Mutating a nanobody against a PemK/MazF family toxin

The starting design was a nanobody modelled against a bacterial PemK/MazF family toxin from a type II toxin-antitoxin system, with its CDR3 lying across much of the site. All structures and effects described here were predicted, and none came from measurement.

Target sequence: MSDIPVRRGQIWYADLPDEEIGSVQSGRRPVLVTQSDRLNRNSTTVVVAIITSRLKRIDDPAHVVLPIMKGLPMQSMVEAEQRKTISKSQLLDYRCTLDNKTMARVTRALRRCEMDSDGPNYRIRRKRGNKAQVPIRRRSSK

Starting nanobody: QVQLQESGGGLVQPGGSLRLSCAASGTISSLGVMGWYRQAPGKERELVASIFPSGRTNYAESVEGRFTISRDNVKNTLYLQMNSLKPEDTAMYYCRDFVSDSWGQGTQVTVSS

Computed backbone of the complex, before any changes:
Amino acid sequence: MSDIPVRRGQIWYADLPDEEIGSVQSGRRPVLVTQSDRLNRNSTTVVVAIITSRLKRIDDPAHVVLPIMKGLPMQSMVEAEQRKTISKSQLLDYRCTLDNKTMARVTRALRRCEMDSDGPNYRIRRKRGNKAQVPIRRRSSK
Amino acid sequence: QVQLQESGGGLVQPGGSLRLSCAASGTISSLGVMGWYRQAPGKERELVASIFPSGRTNYAESVEGRFTISRDNVKNTLYLQMNSLKPEDTAMYYCRDFVSDSWGQGTQVTVSS
């Protein structure tokens, strides 16, 4: 187990069943930690987005083409729509950390996967009110 | 930072040809997957061609067989050879580097008699 603390923006190789291998050995593939660092400190699980070297639909707003990095030498992209909650124990090897500019692009892609809707805006009111209106934050798409 | 500058647009008759150029400068060591988009008035921008570091290319169906994307890695310049141009190819053309998410300012292509 690496002694590197898990943080948002890090790329790790993770043990994910039934995933294609874009690097060393079956069952292992790169993932990007997208979970907030408050949750990373306080949970045994972590939310990740899949990284792939199969660069299809690179113009999709949910996809972020990554720079070539020492820890990730194949041209790869983040598929922000492919998010998984996994155990931290499934994170095997730390590889690298995205720079702020690239991670900002990922954040925008994640928002497009979750925040856009064809219907009404489901935001909770900006001003604190006496009545809690707790809109469902899920998208209606299937 | 990567800066992209398109050139080579203009007015051309149907059936004609143009060659667009996109010169890259700045931190060009980060250049990777690049492509050409176009945007006609009142329409969304669409990806018309892309090229990978391996040399692999992809084209939108509307331009396949007529357009050819290429790259000169010594000059750090992306090209789009546009042949058999049609009035529906009229648009502002933009180059993009997908890794840095950089866009050029665009170059206008107008196909009309």
């Amino acid at each position: 187990m690496s002694d590197i603390p898990v943080r948002r923006g890090q790329i790790w190789y993770a043990d994910l069943p039934d995933e294609e291998i874009g690097s060393v050995q079956s069952g292992r593939r790169p993932v990007l930690v997208t979970q907030s660092d408050r949750l990373n400190r306080n949970s045994t699980t972590v939310v990740v987005a899949i990284i792939t070297s199969r660069l299809k639909r690179i113009d999709d707003p949910a996809h972020v083409v990554l720079p070539i990095m020492k820890g990730l030498p194949m041209q790869s992209m983040v598929e922000a729509e492919q998010r998984k909650t996994i155990s931290k124990s499934q994170l095997l090897d730390y590889r690298c950390t995205l720079d702020n500019k690239t991670m900002a692009r990922v954040t925008r892609a994640l928002r497009r996967c979750e925040m856009d809707s064809d219907g009404p805006n489901y935001r909770i009111r900006r001003k604190r009110g006496n009545k809690a209106q707790v809109p469902i934050r899920r998208r209606s798409s299937k | 930072q990567v800066q992209l500058q398109e050139s080579g647009g203009g007015l051309v008759q149907p059936g004609g040809s143009l060659r667009l150029s996109c010169a890259a400068s700045g931190t060009i060591s980060s250049l990777g997957v690049m492509g050409w988009y176009r945007q006609a008035p009142g329409k969304e921008r669409e990806l018309v061609a892309s090229i990978f570091p391996s040399g692999r290319t992809n084209y939108a169906e509307s331009v396949e067989g007529r357009f050819t994307i290429s790259r000169d890695n010594v000059k750090n310049t992306l090209y789009l050879q546009m042949n058999s141009l049609k009035p529906e190819d009229t648009a502002m053309y933009y180059c993009r580097d997908f890794v840095s998410d950089s866009w050029g300012q665009g170059t206008q292509v107008t196909v009309s008699s």

Numbering runs sequentially along each chain, without an antibody scheme. In CDR3, Phe98 rested against target Ile58 and Val65, Val99 met target Leu66 and Pro67, and both made backbone hydrogen bonds to Arg105 on a target helix. That arginine also formed a salt bridge with binder Asp101 and lay near binder Arg96. Elsewhere, Phe52 in CDR2 covered target Leu55 and Ile58, and Val33 in CDR1 touched target Gln75. In the framework, Leu47 met target Asp59 and Gln1 hydrogen-bonded to target Lys101. This design was the first reference, the running best from which each variant was made and against which it was judged.

The first variant, Phe98Leu, replaced the ring lying against target Ile58 and Val65 with a branched aliphatic side chain. Predicted affinity decreased sharply. The nanobody could not be placed reliably, suggesting that hydrophobicity alone was not enough here.

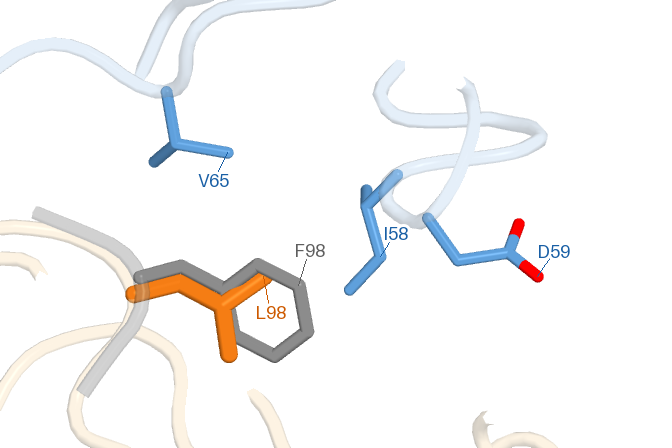
Phe98Leu is shown with the old side chain in gray, the new one in orange, and target Ile58, Asp59 and Val65 in blue. Only one of the repeated predictions is pictured each time, with dashes for its possible hydrogen bonds; a bond that most other predictions lack is treated as absent in the text.

Phe98Tyr kept the ring that touched those two target residues and added a hydroxyl. The mutation was predicted to be strongly deleterious. No dependable pose emerged, perhaps because the site could not accommodate a longer, polar tip.

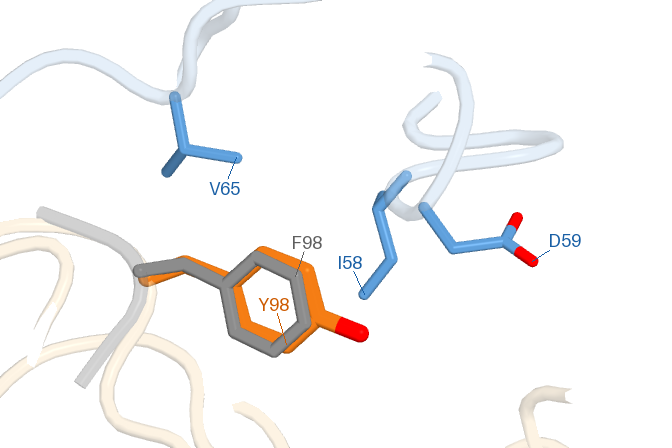
Phe98Tyr appears beside target Ile58, Asp59 and Val65.

Phe98Trp put a larger aromatic group at the same contact with target Ile58 and Val65. Predicted binding was greatly reduced. The pose was uncertain, so crowding by the indole was only a possible explanation.

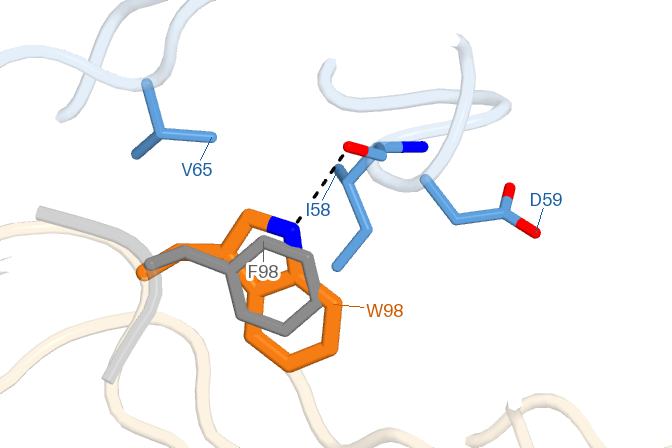
Target Ile58, Asp59 and Val65 are drawn around Phe98Trp.

Arg96Lys changed the CDR3 residue whose positive charge lay close to that of target Arg105. It was predicted to be roughly neutral and was not kept. Lysine made no consistent target contact but was still positive, which may have limited any relief from repulsion.

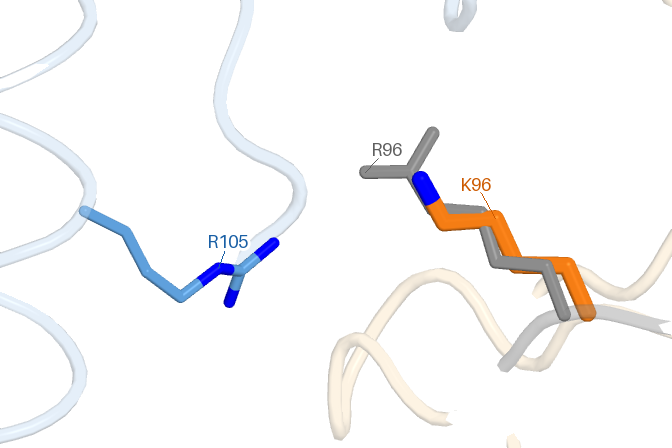
Arg96Lys is shown with target Arg105.

Ser50Gly removed a small CDR2 side chain that just grazed target Ile58. The modelled interface deteriorated. Glycine had no lasting contact with the target, and the serine may have helped to support the local structure.

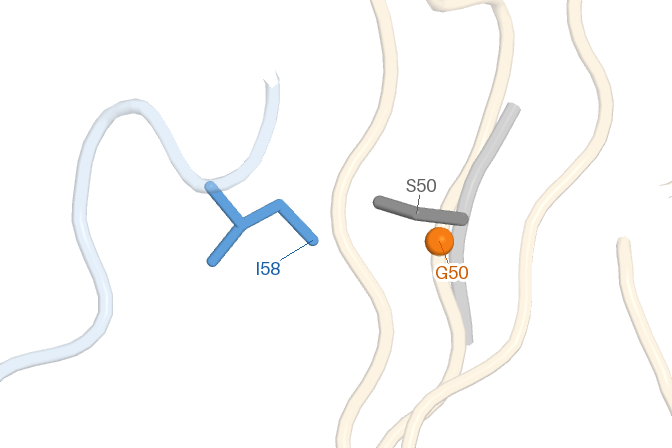
Ser50Gly is drawn near target Ile58.

Phe98Val exchanged the ring on target Ile58 and Val65 for a short, beta-branched side chain. This was expected to hurt severely. No reliable placement was found, and valine was probably a poor match for the space the flat ring had filled.

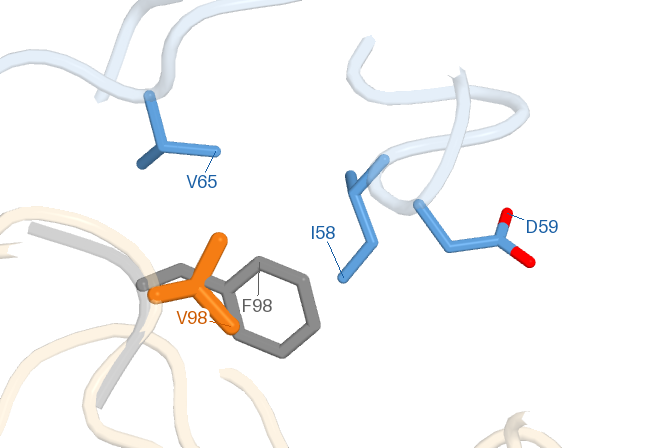
Phe98Val is overlaid on the earlier design's pose, with target Ile58, Asp59 and Val65.

Phe52Leu replaced the CDR2 ring that covered Leu55 and Ile58 in a target loop. Predicted affinity increased, and this variant became the reference. Leu52 touched only Leu55, while binder Val33 gained a contact with target Val65. The smaller hydrophobic side chain may have let the neighbouring CDR1 settle closer.

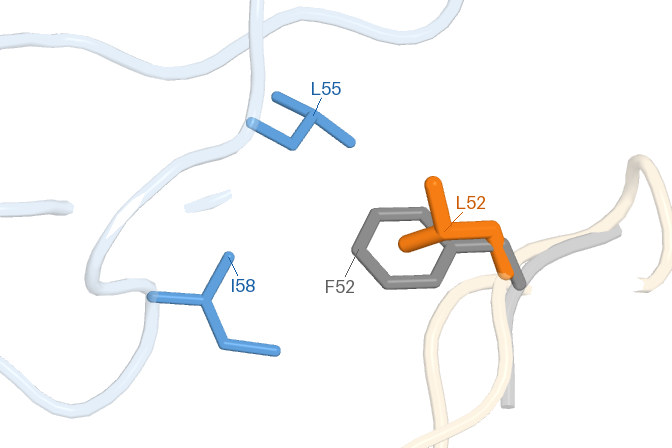
Phe52Leu appears with target Leu55 and Ile58.

With Leu52 in place, Phe98Leu again removed the ring from target Ile58 and Val65. The modelled interface deteriorated badly. This time leucine could be seen touching both residues and keeping the backbone hydrogen bond to target Arg105, so the contacts did not explain the loss.

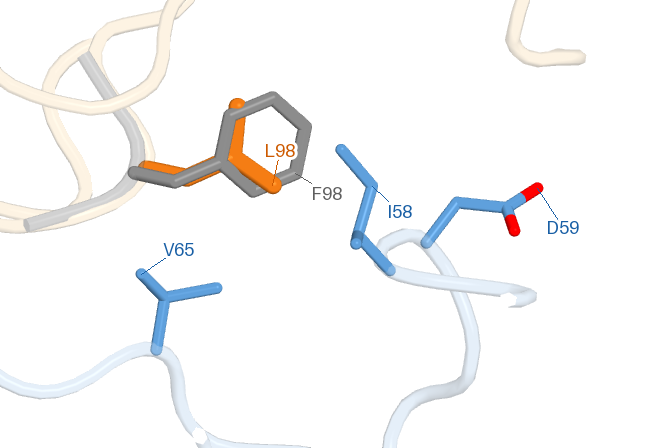
Phe98Leu is shown beside target Ile58, Asp59 and Val65.

Val99Glu introduced a negative charge where valine had met target Leu66 and Pro67 and made a backbone hydrogen bond to Arg105. Predicted binding was much reduced. The variant had no trustworthy pose. Despite the nearby arginine, a carboxylate was probably costly to strip of water against these nonpolar residues.

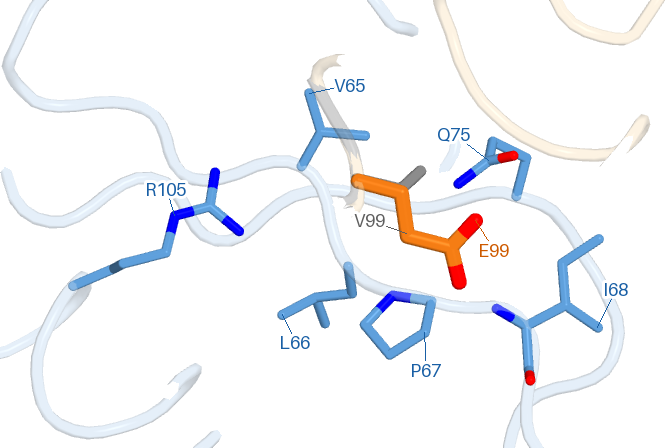
Val99Glu is overlaid on the earlier design's pose, near target Leu66, Pro67 and Arg105.

Phe98Glu placed an acidic side chain where the ring had contacted target Ile58 and Val65. It was predicted to be highly deleterious. No convincing pose was obtained, plausibly because a charge suited this hydrophobic patch poorly.

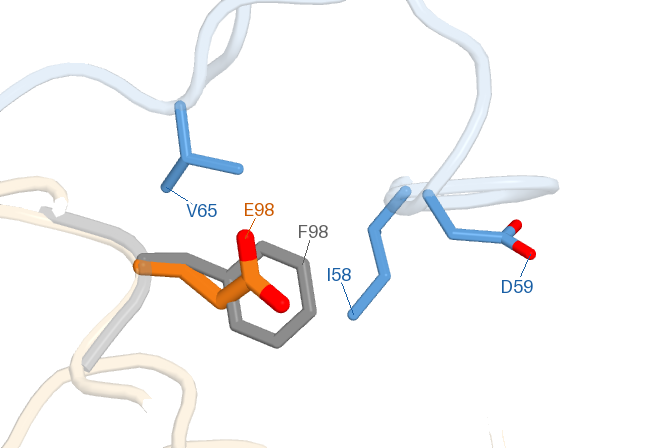
Phe98Glu is laid onto the earlier design's pose, with target Ile58, Asp59 and Val65.

Phe98Trp, now alongside Leu52, enlarged the ring on target Ile58 and Val65. Predicted affinity decreased steeply. Placement was again uncertain, so the CDR2 mutation had apparently done nothing to accommodate an indole.

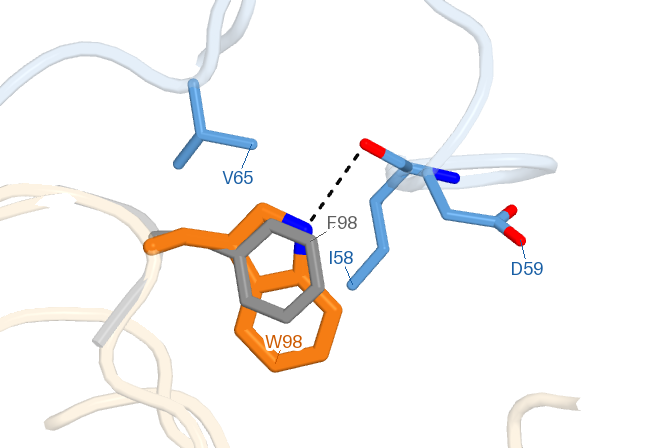
Phe98Trp is drawn with target Ile58, Asp59 and Val65.

Pro53Gly exchanged a rigid CDR2 residue, which only brushed target Gln75, for the most flexible one. Predicted binding was improved, and the reference now carried Phe52Leu/Pro53Gly. Gly53 made no persistent target contact, so the gain may have come from letting the loop relax next to Leu52.

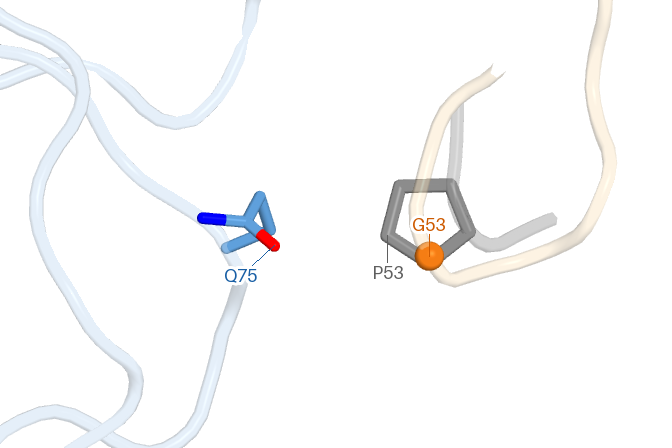
Pro53Gly appears near target Gln75.

Leu52Tyr put an aromatic ring where leucine touched target Leu55. The mutation was expected to hurt, and Leu52 stayed. Tyrosine lay against target Leu55 and Ile58 and hydrogen-bonded to the Leu55 backbone, but binder Val33 lost target Val65. That contact had also been absent with Phe52, suggesting that a ring here held CDR1 away.

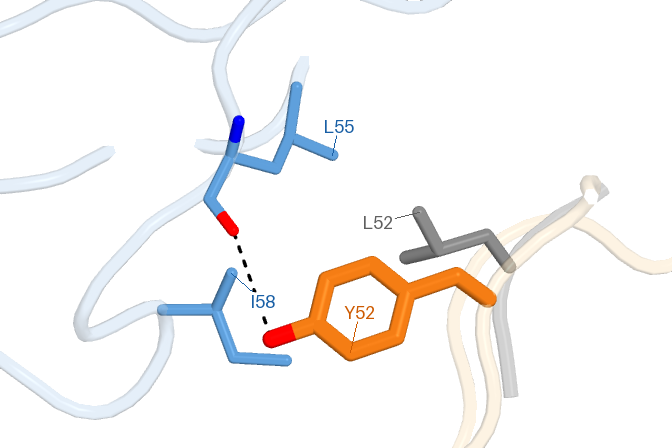
Leu52Tyr is shown with target Leu55 and Ile58.

Ser54Asn altered a CDR2 residue that had no regular contact with the target. Predicted binding was essentially unchanged, and serine was retained. Asparagine found no partner either, probably because the position lay too far from the toxin.

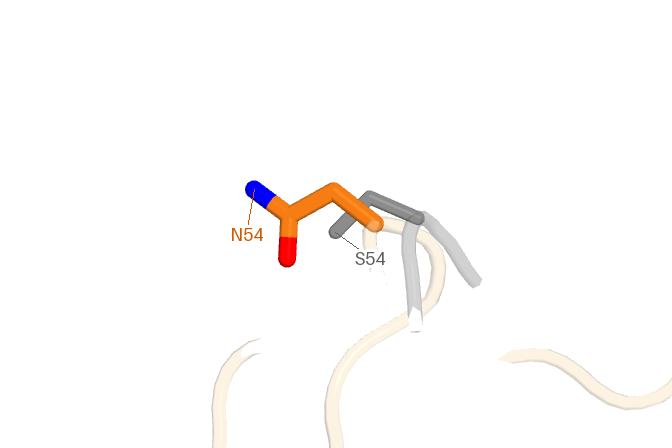
Ser54Asn is shown with no target residue close enough to draw.

On the Phe52Leu/Pro53Gly reference, Phe98Trp again replaced the ring against target Ile58 and Val65. A large decrease in affinity was predicted. Tryptophan kept the old contacts, reached target Asp59 and hydrogen-bonded to the Ile58 backbone. Binder Asp101 also gained a salt bridge with target Arg108, and binder Arg96 was no longer near target Arg105, but binder Val99 lost target Leu66. The indole may have displaced CDR3, although these mostly favorable-looking changes did not account for so large a drop.

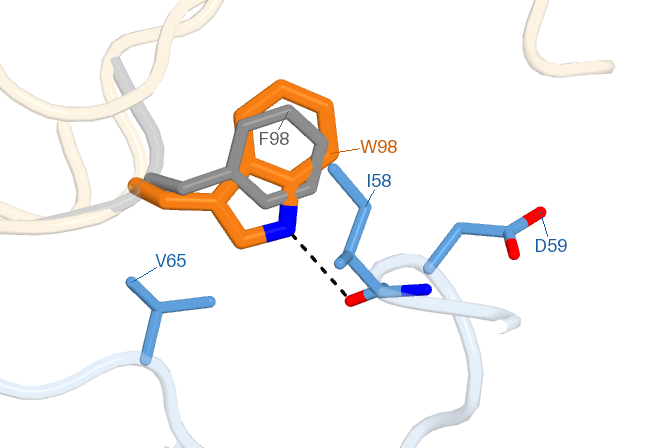
Target Ile58, Asp59 and Val65 are shown beside Phe98Trp.

Val99Met lengthened the hydrophobic side chain resting on target Leu66 and Pro67. The change was predicted to be about neutral and was not carried forward. Methionine kept valine's contacts and reached target Ile68. Binder Gly53 gained a backbone hydrogen bond to target Gln75, while framework Tyr37 lost its contact with target Asp59, so gains and losses may have cancelled.

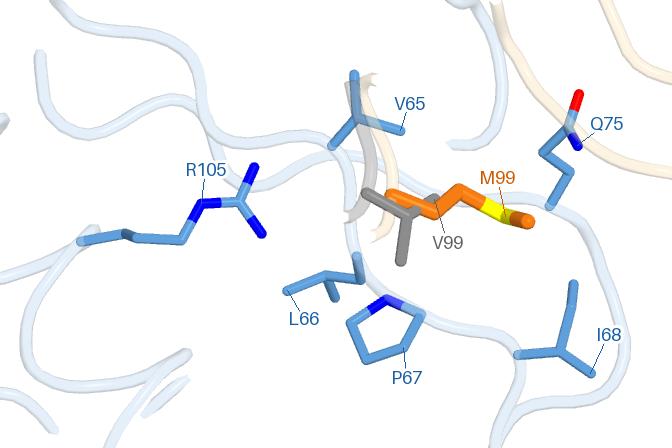
Val99Met is drawn with target Leu66, Pro67, Ile68, Gln75 and Arg105.

Phe98Ser left a small polar side chain in place of the ring on target Ile58 and Val65. Predicted binding was reduced, though less drastically than in the other comparisons at this position. Serine kept the contact with Val65 and the backbone hydrogen bond to target Arg105 but no longer reached Ile58. That lost packing probably contributed, but the contacts did not explain why serine cost less than leucine.

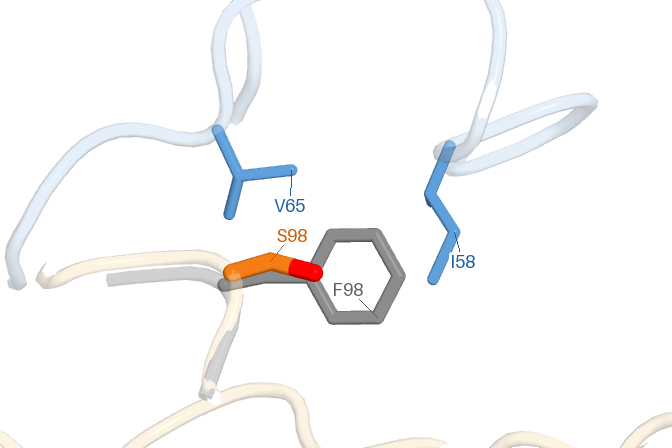
Phe98Ser is shown with target Ile58 and Val65, with the old binder laid onto the new pose.

The best design overall was Phe52Leu/Pro53Gly. Its predicted binding was greatly improved over the start, and its interface was modelled with moderate confidence.

Final nanobody: QVQLQESGGGLVQPGGSLRLSCAASGTISSLGVMGWYRQAPGKERELVASILGSGRTNYAESVEGRFTISRDNVKNTLYLQMNSLKPEDTAMYYCRDFVSDSWGQGTQVTVSS

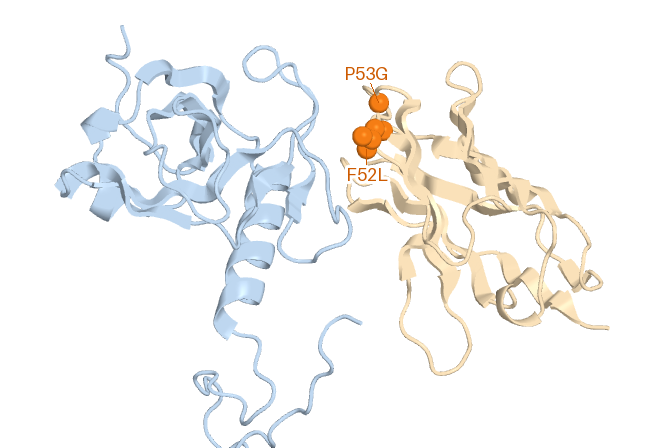
The whole final complex is shown with the target in pale blue, the binder in pale orange and the Phe52Leu/Pro53Gly sites as orange spheres.

Against this toxin, the predictions favored a CDR3 anchored by Phe98 on target Ile58 and Val65 and by a hydrophobic residue at 99, valine or methionine, on target Leu66 and Pro67. Both positions made backbone hydrogen bonds to target Arg105, which binder Asp101 also touched. Around this core, binder Val33 met target Val65 and Gln75, and binder Tyr37 and Leu47 met target Asp59. In CDR2, they favored leucine at 52 against target Leu55, glycine over proline at 53 and serine over glycine at 50, while conservative mutations at 54 and 96 mattered little. They disfavored an aromatic ring at 52, glutamate at 99 and every replacement tried for Phe98, even one that added contacts.